The starting design is an antibody Fv that sits across the strands and adjoining loops of a rhodanese domain-containing protein from Methylococcales.

Target sequence: MGLFGNYFGAREGFVKTLYKSGEKKYEGHIKAGKQYGLWTGFYKSGQKKNEVHFENGKKIGLNTIWFENGQKSGEEIYKDDELDGSYTEWFEDGRVKCKAVFKEGVLVEKDGEFVG

Starting design: VH: QVQLTESGPGLVAPSQSLSITCTVSGFSLTKRLVHWVRQPPGKGLEWLVVIATEEYKSYNSALKSRLSISKDNSKSQVFLKMNSLQTDDTAMYYCARLSKDYYWGQGTTLTVSS VL: DIELTQSPATLSVTPGDSVSLSCRASQSVFWSLHWYQQKSHESPRLLIKYMFSLESGIPSRFSGSGSGTDFTLSINSVETEDFGMYFCQQPKIFRSTFGGGTKLEIK

Predicted complex (target, then binder):
């Protein structure tokens, strides 16, 4: 049994992980053993790659993904760990690749057209 | 109670086609995605396909040329078809809901034997 | 596609042992990794979402950790009901992938 077994109940708070080369890879908070609040992932360059919001280990609200050049690659809206709202993807040059709307995890609109 | 139940032919000869039906209850196919996943005997899980609507489906690229999926929302059924079966398609085939609360069917065995 | 490689393929242990099962992703999935348990003749059962989050009803002896490409499922003091297969999954809705599995068996 390692040291982590003794910390399990005390893992309330901040988590940080590094690339092998020492740069921050991702960070966020744990509450009651579950992801809580903002979780952020990074490229080795230090640029943000992901921002995801959690409540009780479930995705909520706005989630953002970036290319390393700082341009957004995706935006997603979650409710209770499901896609529920706007969904946007971009090409690396900043052009919109696709827009969609999800309801309770199911695609219901794509590029302004109702689906189904 | 959410349930998914697979039904299929059991035994099929090589080069023939498979048709498997997933019947769901406890949720609407208009509100939840259904995935198909298979498991060869003694091996791991292989994701096959998901259907959102008849216009929006996504396939495992290695198998896409042989797979098709459709659904009938009023019958609460999802249909998987796989063409050109070979013996290495022998597996347990599951349908599953893999979002929010996760539910798996009990699976149906397909044996492809010559 | 993102490949998930699990190791070891088989892990033989005595009840009471503490064990770690490994899953390696071919590219970073950050915290987006789920763990499943599959007992003999049963369907897969979700244990952990998003690397850390234990599902309702899963014993606290199970825990997860990871670095975005290298993930560990830990079982502190294995019980007899824990024997079976364990799978990792990256849960991208329109192209999910699973690891090949680790069999946890009694020594």
């Amino acid at each position: 049994m390692g040291l982590f077994g003794n910390y399990f109940g005390a893992r309330e708070g901040f988590v940080k992980t590094l690339y092998k080369s020492g740069e921050k890879k991702y960070e966020g908070h744990i509450k009651a053993g579950k992801q809580y609040g903002l979780w952020t992932g990074f490229y080795k360059s230090g640029q943000k790659k992901n921002e995801v919001h959690f409540e009780n280990g479930k995705k909520i609200g706005l989630n953002t993904i970036w290319f390393e050049n700082g341009q957004k690659s995706g935006e997603e809206i979650y409710k209770d760990d499901e896609l529920d709202g706007s969904y946007t993807e971009w090409f690396e040059d900043g052009r919109v690749k696709c827009k969609a709307v999800f309801k309770e995890g199911v695609l219901v609109e794509k590029d302004g057209e109702f689906v189904g | 109670q959410v349930q998914l139940t697979e039904s299929g032919p059991g035994l099929v000869a090589p080069s023939q086609s498979l048709s498997i039906t997933c019947t769901v209850s406890g949720f609407s196919l208009t509100k939840r995605l259904v995935h198909w996943v298979r498991q060869p005997p003694g091996k791991g899980l292989e994701w096959l396909v998901v259907i959102a609507t008849e216009e929006y489906k996504s396939y495992n690229s290695a198998l896409k040329s042989r797979l098709s999926i459709s659904k009938d929302n009023s019958k609460s059924q999802v249909f998987l078809k796989m063409n050109s079966l070979q013996t290495d398609d022998t597996a347990m085939y599951y349908c599953a809901r893999l979002s929010k609360d996760y539910y798996w069917g009990q699976g149906t065995t397909l044996t492809v034997s010559s | 596609d993102i490949e998930l490689t699990q190791s070891p393929a088989t892990l033989s242990v005595t009840p009471g042992d503490s064990v770690s099962l490994s899953c390696r992703a071919s590219q970073s999935v950050f915290w987006s990794l789920h763990w499943y348990q599959q007992k003999s003749h049963e369907s897969p059962r979700l244990l952990i979402k998003y690397m850390f989050s234990l599902e309702s009803g899963i014993p606290s002896r199970f825990s997860g950790s990871g670095s975005g490409t290298d993930f560990t499922l830990s079982i502190n003091s294995v019980e007899t009901e824990d024997f079976g297969m364990y799978f990792c999954q990256q849960p991208k809705i329109f192209r999910s992938t699973f690891g090949g599995g680790t069999k946890l068996e009694i020594k």

Every structure here is modelled, and every effect on binding is judged from a computed assessment of the interface, not measured. Heavy- and light-chain residues carry the prefixes H: and L:, target residues carry none, and numbering is sequential along each chain.

L:Phe30 and L:Trp31 lie on the strands around Gly41 and Asn50, while L:Tyr50 rests against Phe54, Lys59 and Asp81. Salt bridges join L:Lys49 to Asp81, H:Lys100 to Asp80, and H:Arg32 to Glu82 and Glu104. CDR-H2 meets the target's C-terminal stretch.

The first mutant changes L:Phe30, which touches Gly41, Lys49 and Asn50, to Trp, and L:Phe52, which touches Ile30, Gln35 and Trp39, to Gln. It is a poorer predicted binder, so the start remains the baseline, the best design so far. The model cannot place the mutant reliably, leaving no contacts to interpret.

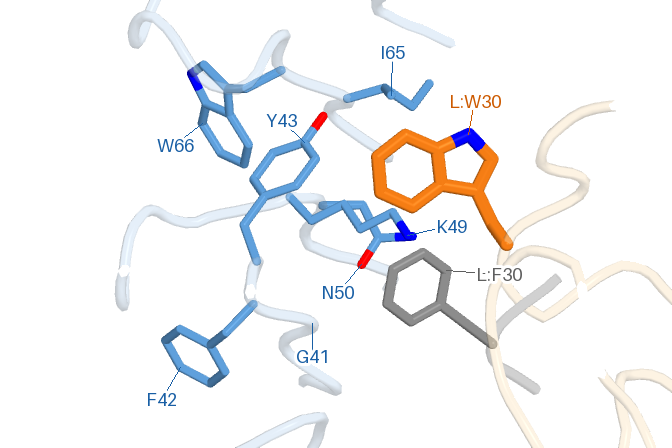
L:Phe30 to Trp near Gly41, Lys49 and Asn50, with the old side chain gray, the new one orange and target residues blue. Only one of the repeated predictions is pictured each time, with dashes for its possible hydrogen bonds; the text counts only contacts that most of the models share.

Next, H:Leu33, which grazes Gly105 and Val106, becomes Phe, and H:Lys100, paired with Asp80, becomes Arg. Predicted binding is about unchanged, and neither mutation is kept. The phenylalanine reaches Phe102 and the arginine moves the salt bridge to Glu82, apparently for no net gain.

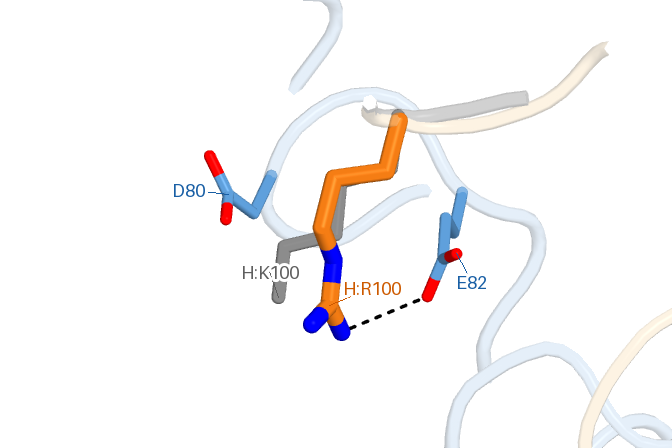
H:Lys100 to Arg, with Asp80 and Glu82.

H:Thr53 to Leu and L:Met51 to Thr replace one residue lying against Val115 and Gly116 and another against Tyr26. The pair is predicted to impair binding. No dependable pose emerges, and neither mutation can be singled out.

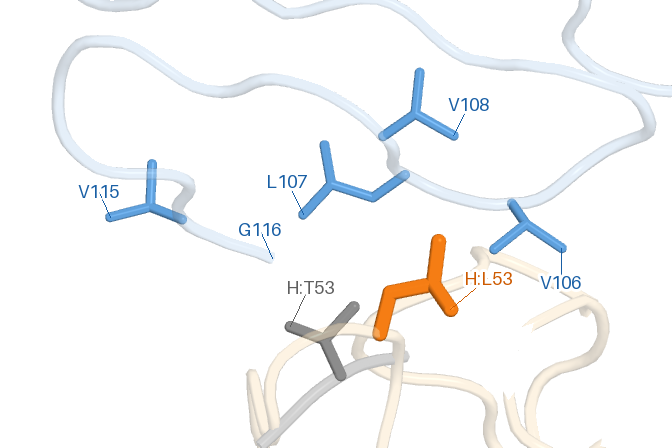
H:Thr53 to Leu, with Leu107, Val115 and Gly116.

Another mutant changes H:Thr53, beside Val115 and Gly116, to Asp, and L:Val29, which has no consistent target contact, to Ile. It is far superior by the score and becomes the baseline. H:Asp53 and H:Glu55 both form salt bridges with Lys110, and H:Lys31 gains a backbone hydrogen bond to Leu107. Charge pairing is the likely driver, although an indirect contribution from L:Ile29 cannot be excluded.

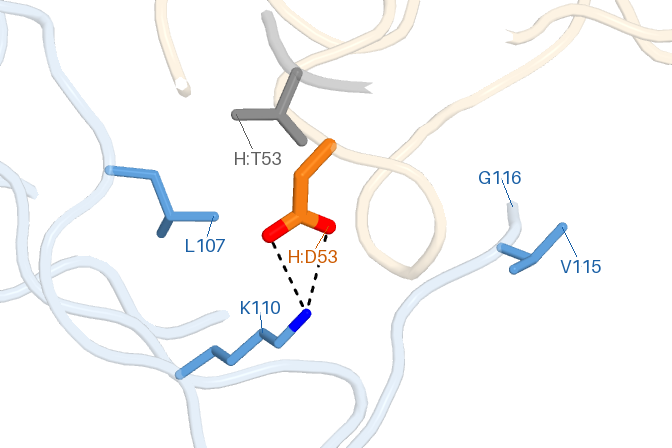
H:Thr53 to Asp, with Leu107, Lys110 and Val115.

H:Tyr59, bonded backbone to backbone with Gly116, then becomes Trp, while L:Phe52, against Ile30, Gln35 and Trp39, becomes His. Together they are predicted to diminish binding. The tryptophan covers Val115 and Gly116, and the histidine meets Tyr7, Phe8 and Gly57 and hydrogen-bonds to Gln35. Giving up hydrophobic contact with Ile30 and Trp39 may contribute.

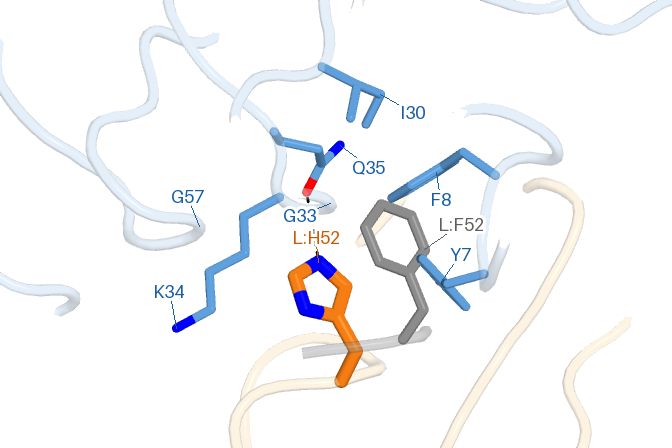
L:Phe52 to His, with Tyr7, Phe8, Ile30 and Gln35.

H:Ala52 to Val alters a single residue in contact with Leu107. It is predicted to be severely damaging. Valine still touches Leu107, but H:Lys31 loses its hold there and H:Asp53 loses its bridge to Lys110. The branched side chain probably needs more room than this close approach allows.

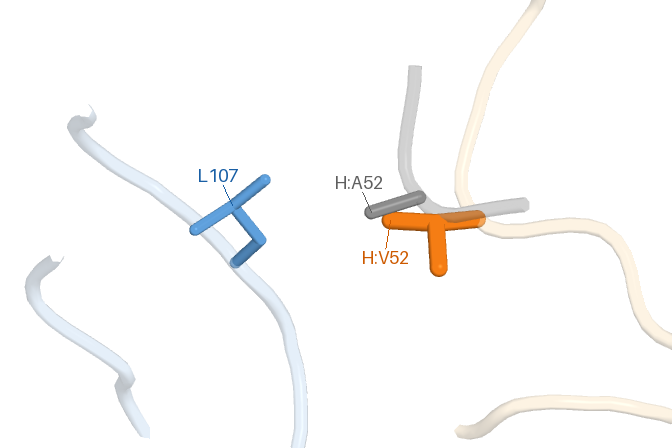
H:Ala52 to Val, with Leu107.

H:Ser58, which only brushes Phe114 and Gly116, is changed to Leu, as is L:Phe52, the neighbour of Ile30, Gln35 and Trp39. The result is a much poorer predicted binder. H:Leu58 scarcely reaches Gly116, L:Leu52 lacks the Trp39 contact, and contacts of H:Lys31 with Leu107 and H:Glu55 with Glu113 are lost. The heavy chain may be less well seated.

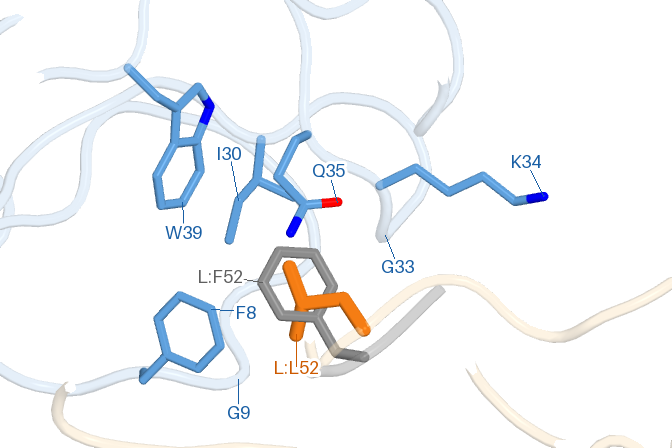
L:Phe52 to Leu, with Ile30, Gln35 and Trp39.

H:Asp53 to Tyr replaces a salt-bridge partner of Lys110. By the score, this mutant is far inferior. The ring lies on Val106, Leu107 and Val108, but the pose shifts and both H:Lys31 and H:Ala52 lose Leu107. New hydrophobic contact apparently cannot make up for the lost charge pair and fit.

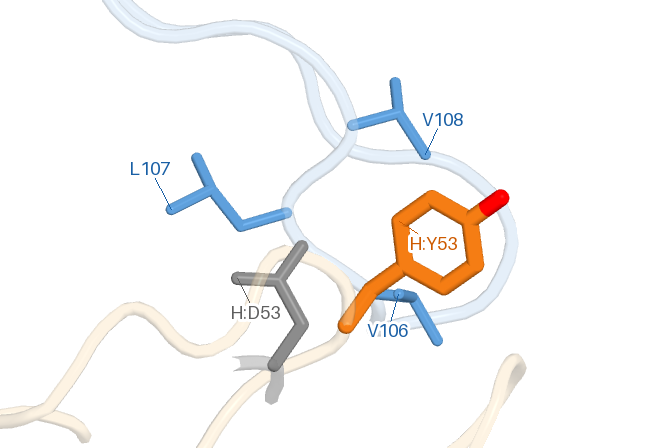
H:Asp53 to Tyr, with Val106, Leu107 and Val108, the old binder overlaid on the new pose.

H:Ser58 to Asn, at the fringe of Phe114 and Gly116, is combined with L:Phe52 to Leu, at the Ile30, Gln35 and Trp39 patch. The combination is predicted to improve binding, and both mutations enter the baseline. H:Asn58 settles against Phe114 and Gly116, and L:Leu52 against Ile30, Lys34 and Gln35. Only H:58 distinguishes this from the double-leucine mutant, so Asn is much preferred to Leu there, perhaps because its amide suits a spot beside the target's backbone. The effect of L:Leu52 itself is not isolated.

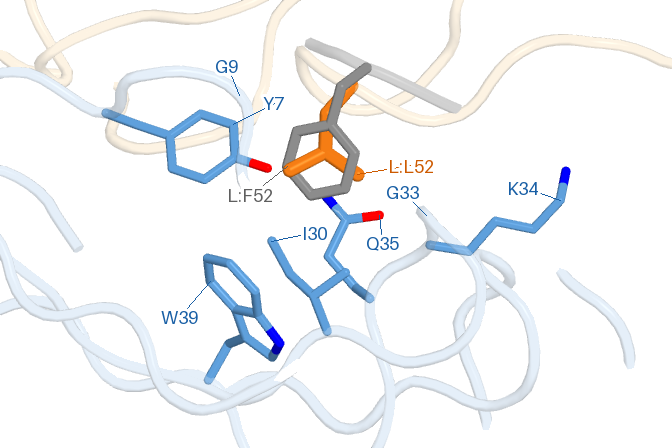
L:Phe52 to Leu, with Ile30, Lys34 and Gln35.

H:Lys31 to Gly removes a side chain that touches Leu107 and lies near Lys110. It is predicted to boost binding and is carried forward. The backbone hydrogen bond to Leu107 survives, although H:Arg32 loses its bridge to Glu82. Relief of repulsion between the two lysines is a plausible explanation.

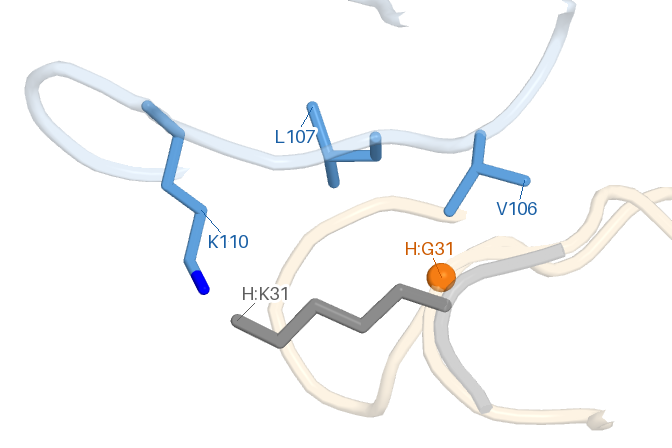
H:Lys31 to Gly, with Val106, Leu107 and Lys110.

On this baseline, H:Arg32, hydrogen-bonded to the Glu104 backbone, becomes Asp, and L:Leu52, touching Tyr7, Ile30, Lys34 and Gln35, reverts to Phe. This is predicted to impair binding sharply. The aspartate meets Val106 instead of Glu104, H:Ser99 loses a hydrogen bond to Glu82, and the phenylalanine trades Tyr7 and Lys34 for Trp39. A negative charge probably suits these acidic loops poorly, though the two effects are not separated.

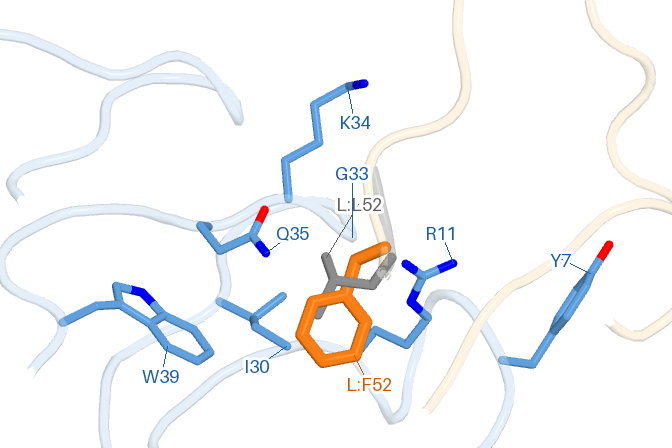
L:Leu52 to Phe, with Tyr7, Ile30, Gln35 and Trp39.

H:Asp53, paired with Lys110, is mutated to Gln alongside L:Tyr50 to Met. The tyrosine contacts Phe54 and Lys59 and hydrogen-bonds to Asp81 and, through its backbone, Gln35. A far poorer predicted binder results. The pose moves, H:Gln53 lies on Val115 and Gly116, and L:Met50 keeps only Lys59. H:Glu55 also releases Lys110, so lost polar anchors on both chains may share responsibility.

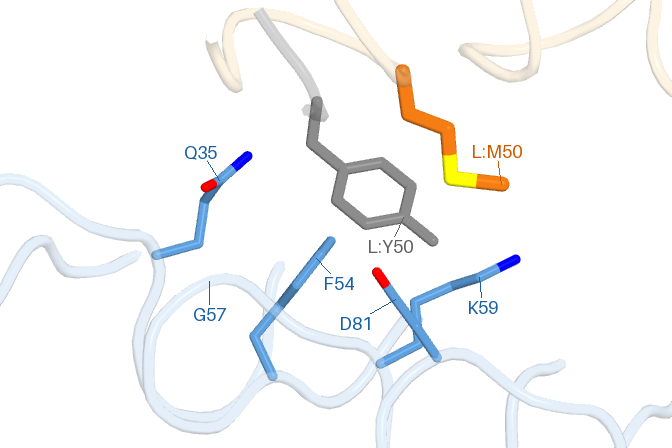
L:Tyr50 to Met, with Gln35, Phe54, Lys59 and Asp81.

H:Tyr56, against Ala100, Leu107, Lys110 and Phe114, next becomes Asp, while L:Phe30, spanning Lys25, Tyr26, Gly41, Lys49 and Asn50, becomes Ile. The mutant is inferior by the score. H:Asp56 bridges to Lys110 as H:Asp53 and H:Glu55 cease to, and the isoleucine misses Lys25. The added acid may simply compete for a lysine that already has partners.

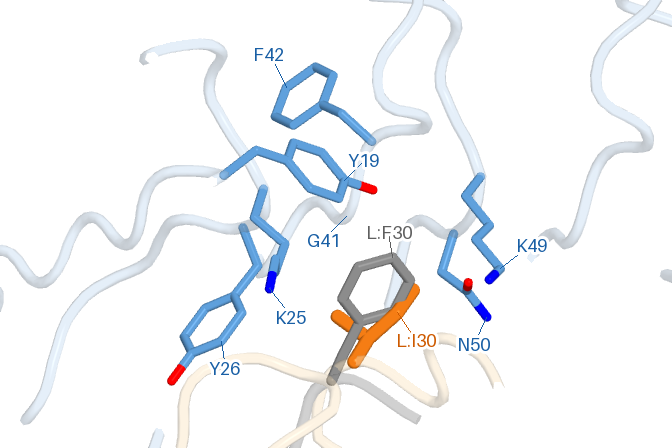
L:Phe30 to Ile, with Lys25, Tyr26, Lys49 and Asn50.

L:Phe94 to Ser changes a residue set among Tyr87, Phe102 and Phe114. The mutation is predicted to be damaging. Serine retains only Phe114, suggesting that this aromatic cluster favors a large nonpolar partner.

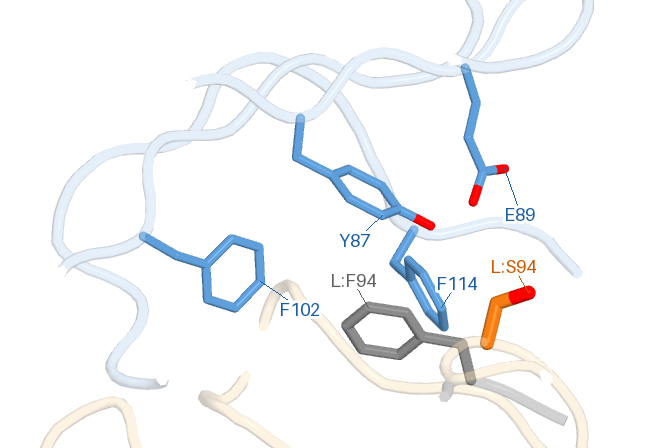
L:Phe94 to Ser, with Tyr87, Phe102 and Phe114.

H:Glu55, which bridges to Lys110, lies near Glu113 and bonds to the Phe114 backbone, becomes Asp, while H:Tyr56, on Ala100, Leu107, Lys110 and Phe114, becomes Leu. The pair is predicted to be tolerated, without gain, and the baseline stands. The shorter acid preserves its interactions and leucine keeps Leu107 and Phe114, which may be enough.

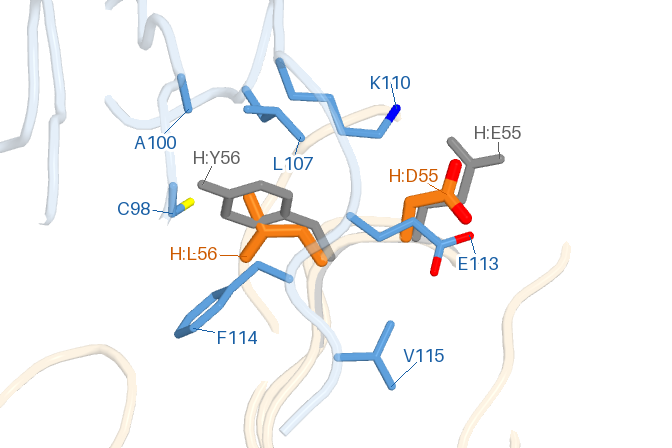
H:Glu55 to Asp and H:Tyr56 to Leu, with Leu107, Lys110, Glu113 and Phe114.

H:Tyr56 to Leu is also made alone, replacing the ring amid those same target residues. It is about level with the baseline by the score and is not kept. Leucine again holds Leu107 and Phe114, implying that hydrophobic contact matters more here than aromaticity.

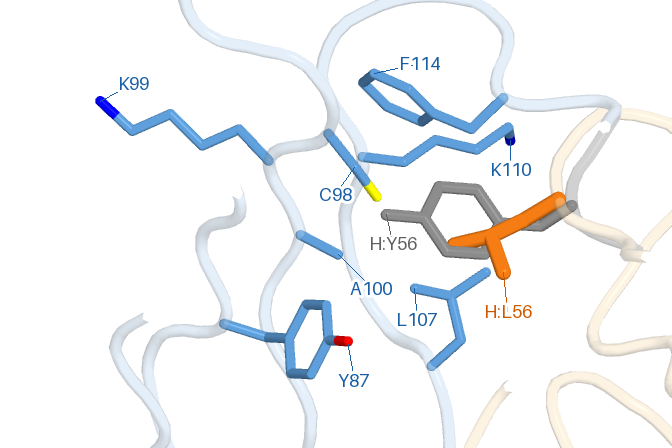
H:Tyr56 to Leu, with Ala100, Leu107, Lys110 and Phe114.

The best design overall carries H:Lys31 to Gly, H:Thr53 to Asp, H:Ser58 to Asn, L:Val29 to Ile and L:Phe52 to Leu. It is a far better predicted binder than the start, with a confidently modelled interface.

Final design: VH: QVQLTESGPGLVAPSQSLSITCTVSGFSLTGRLVHWVRQPPGKGLEWLVVIADEEYKNYNSALKSRLSISKDNSKSQVFLKMNSLQTDDTAMYYCARLSKDYYWGQGTTLTVSS VL: DIELTQSPATLSVTPGDSVSLSCRASQSIFWSLHWYQQKSHESPRLLIKYMLSLESGIPSRFSGSGSGTDFTLSINSVETEDFGMYFCQQPKIFRSTFGGGTKLEIK

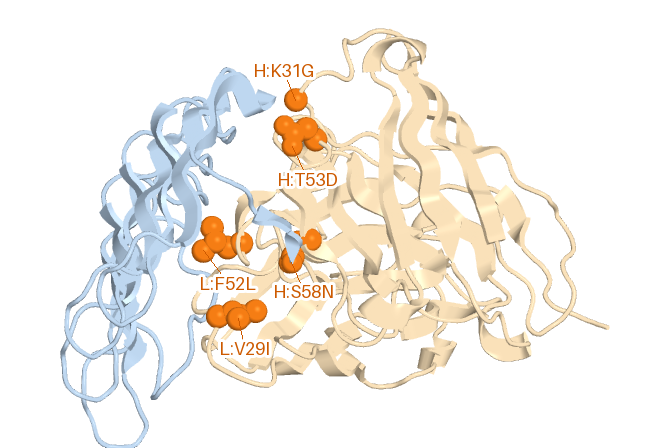
The final complex, with the target pale blue, the binder pale orange and side chains that differ from the start as orange spheres.

Against this target, the predictions favor a closely seated CDR-H2 whose backbone hydrogen-bonds to Phe114 and Gly116, with acids at H:53 and H:55 facing Lys110. They prefer Gly to Lys at H:31, a small Ala at H:52 and Asn at H:58, and accept either Tyr or Leu at H:56. The target's acidic loops are met by basic residues at H:32, H:100 and L:49. On the light chain, the favored design keeps aromatics at L:30, L:31, L:50 and L:94 and a nonpolar residue at L:52, although only L:94 is tested alone and L:31 is never varied. The predictions argue against extra bulk at H:52, Leu at H:58, loss of the H:53 acid and a small polar residue at L:94. With less certainty, because the mutations come in pairs, they also disfavor acids at H:32 or H:56 and polar residues at L:52.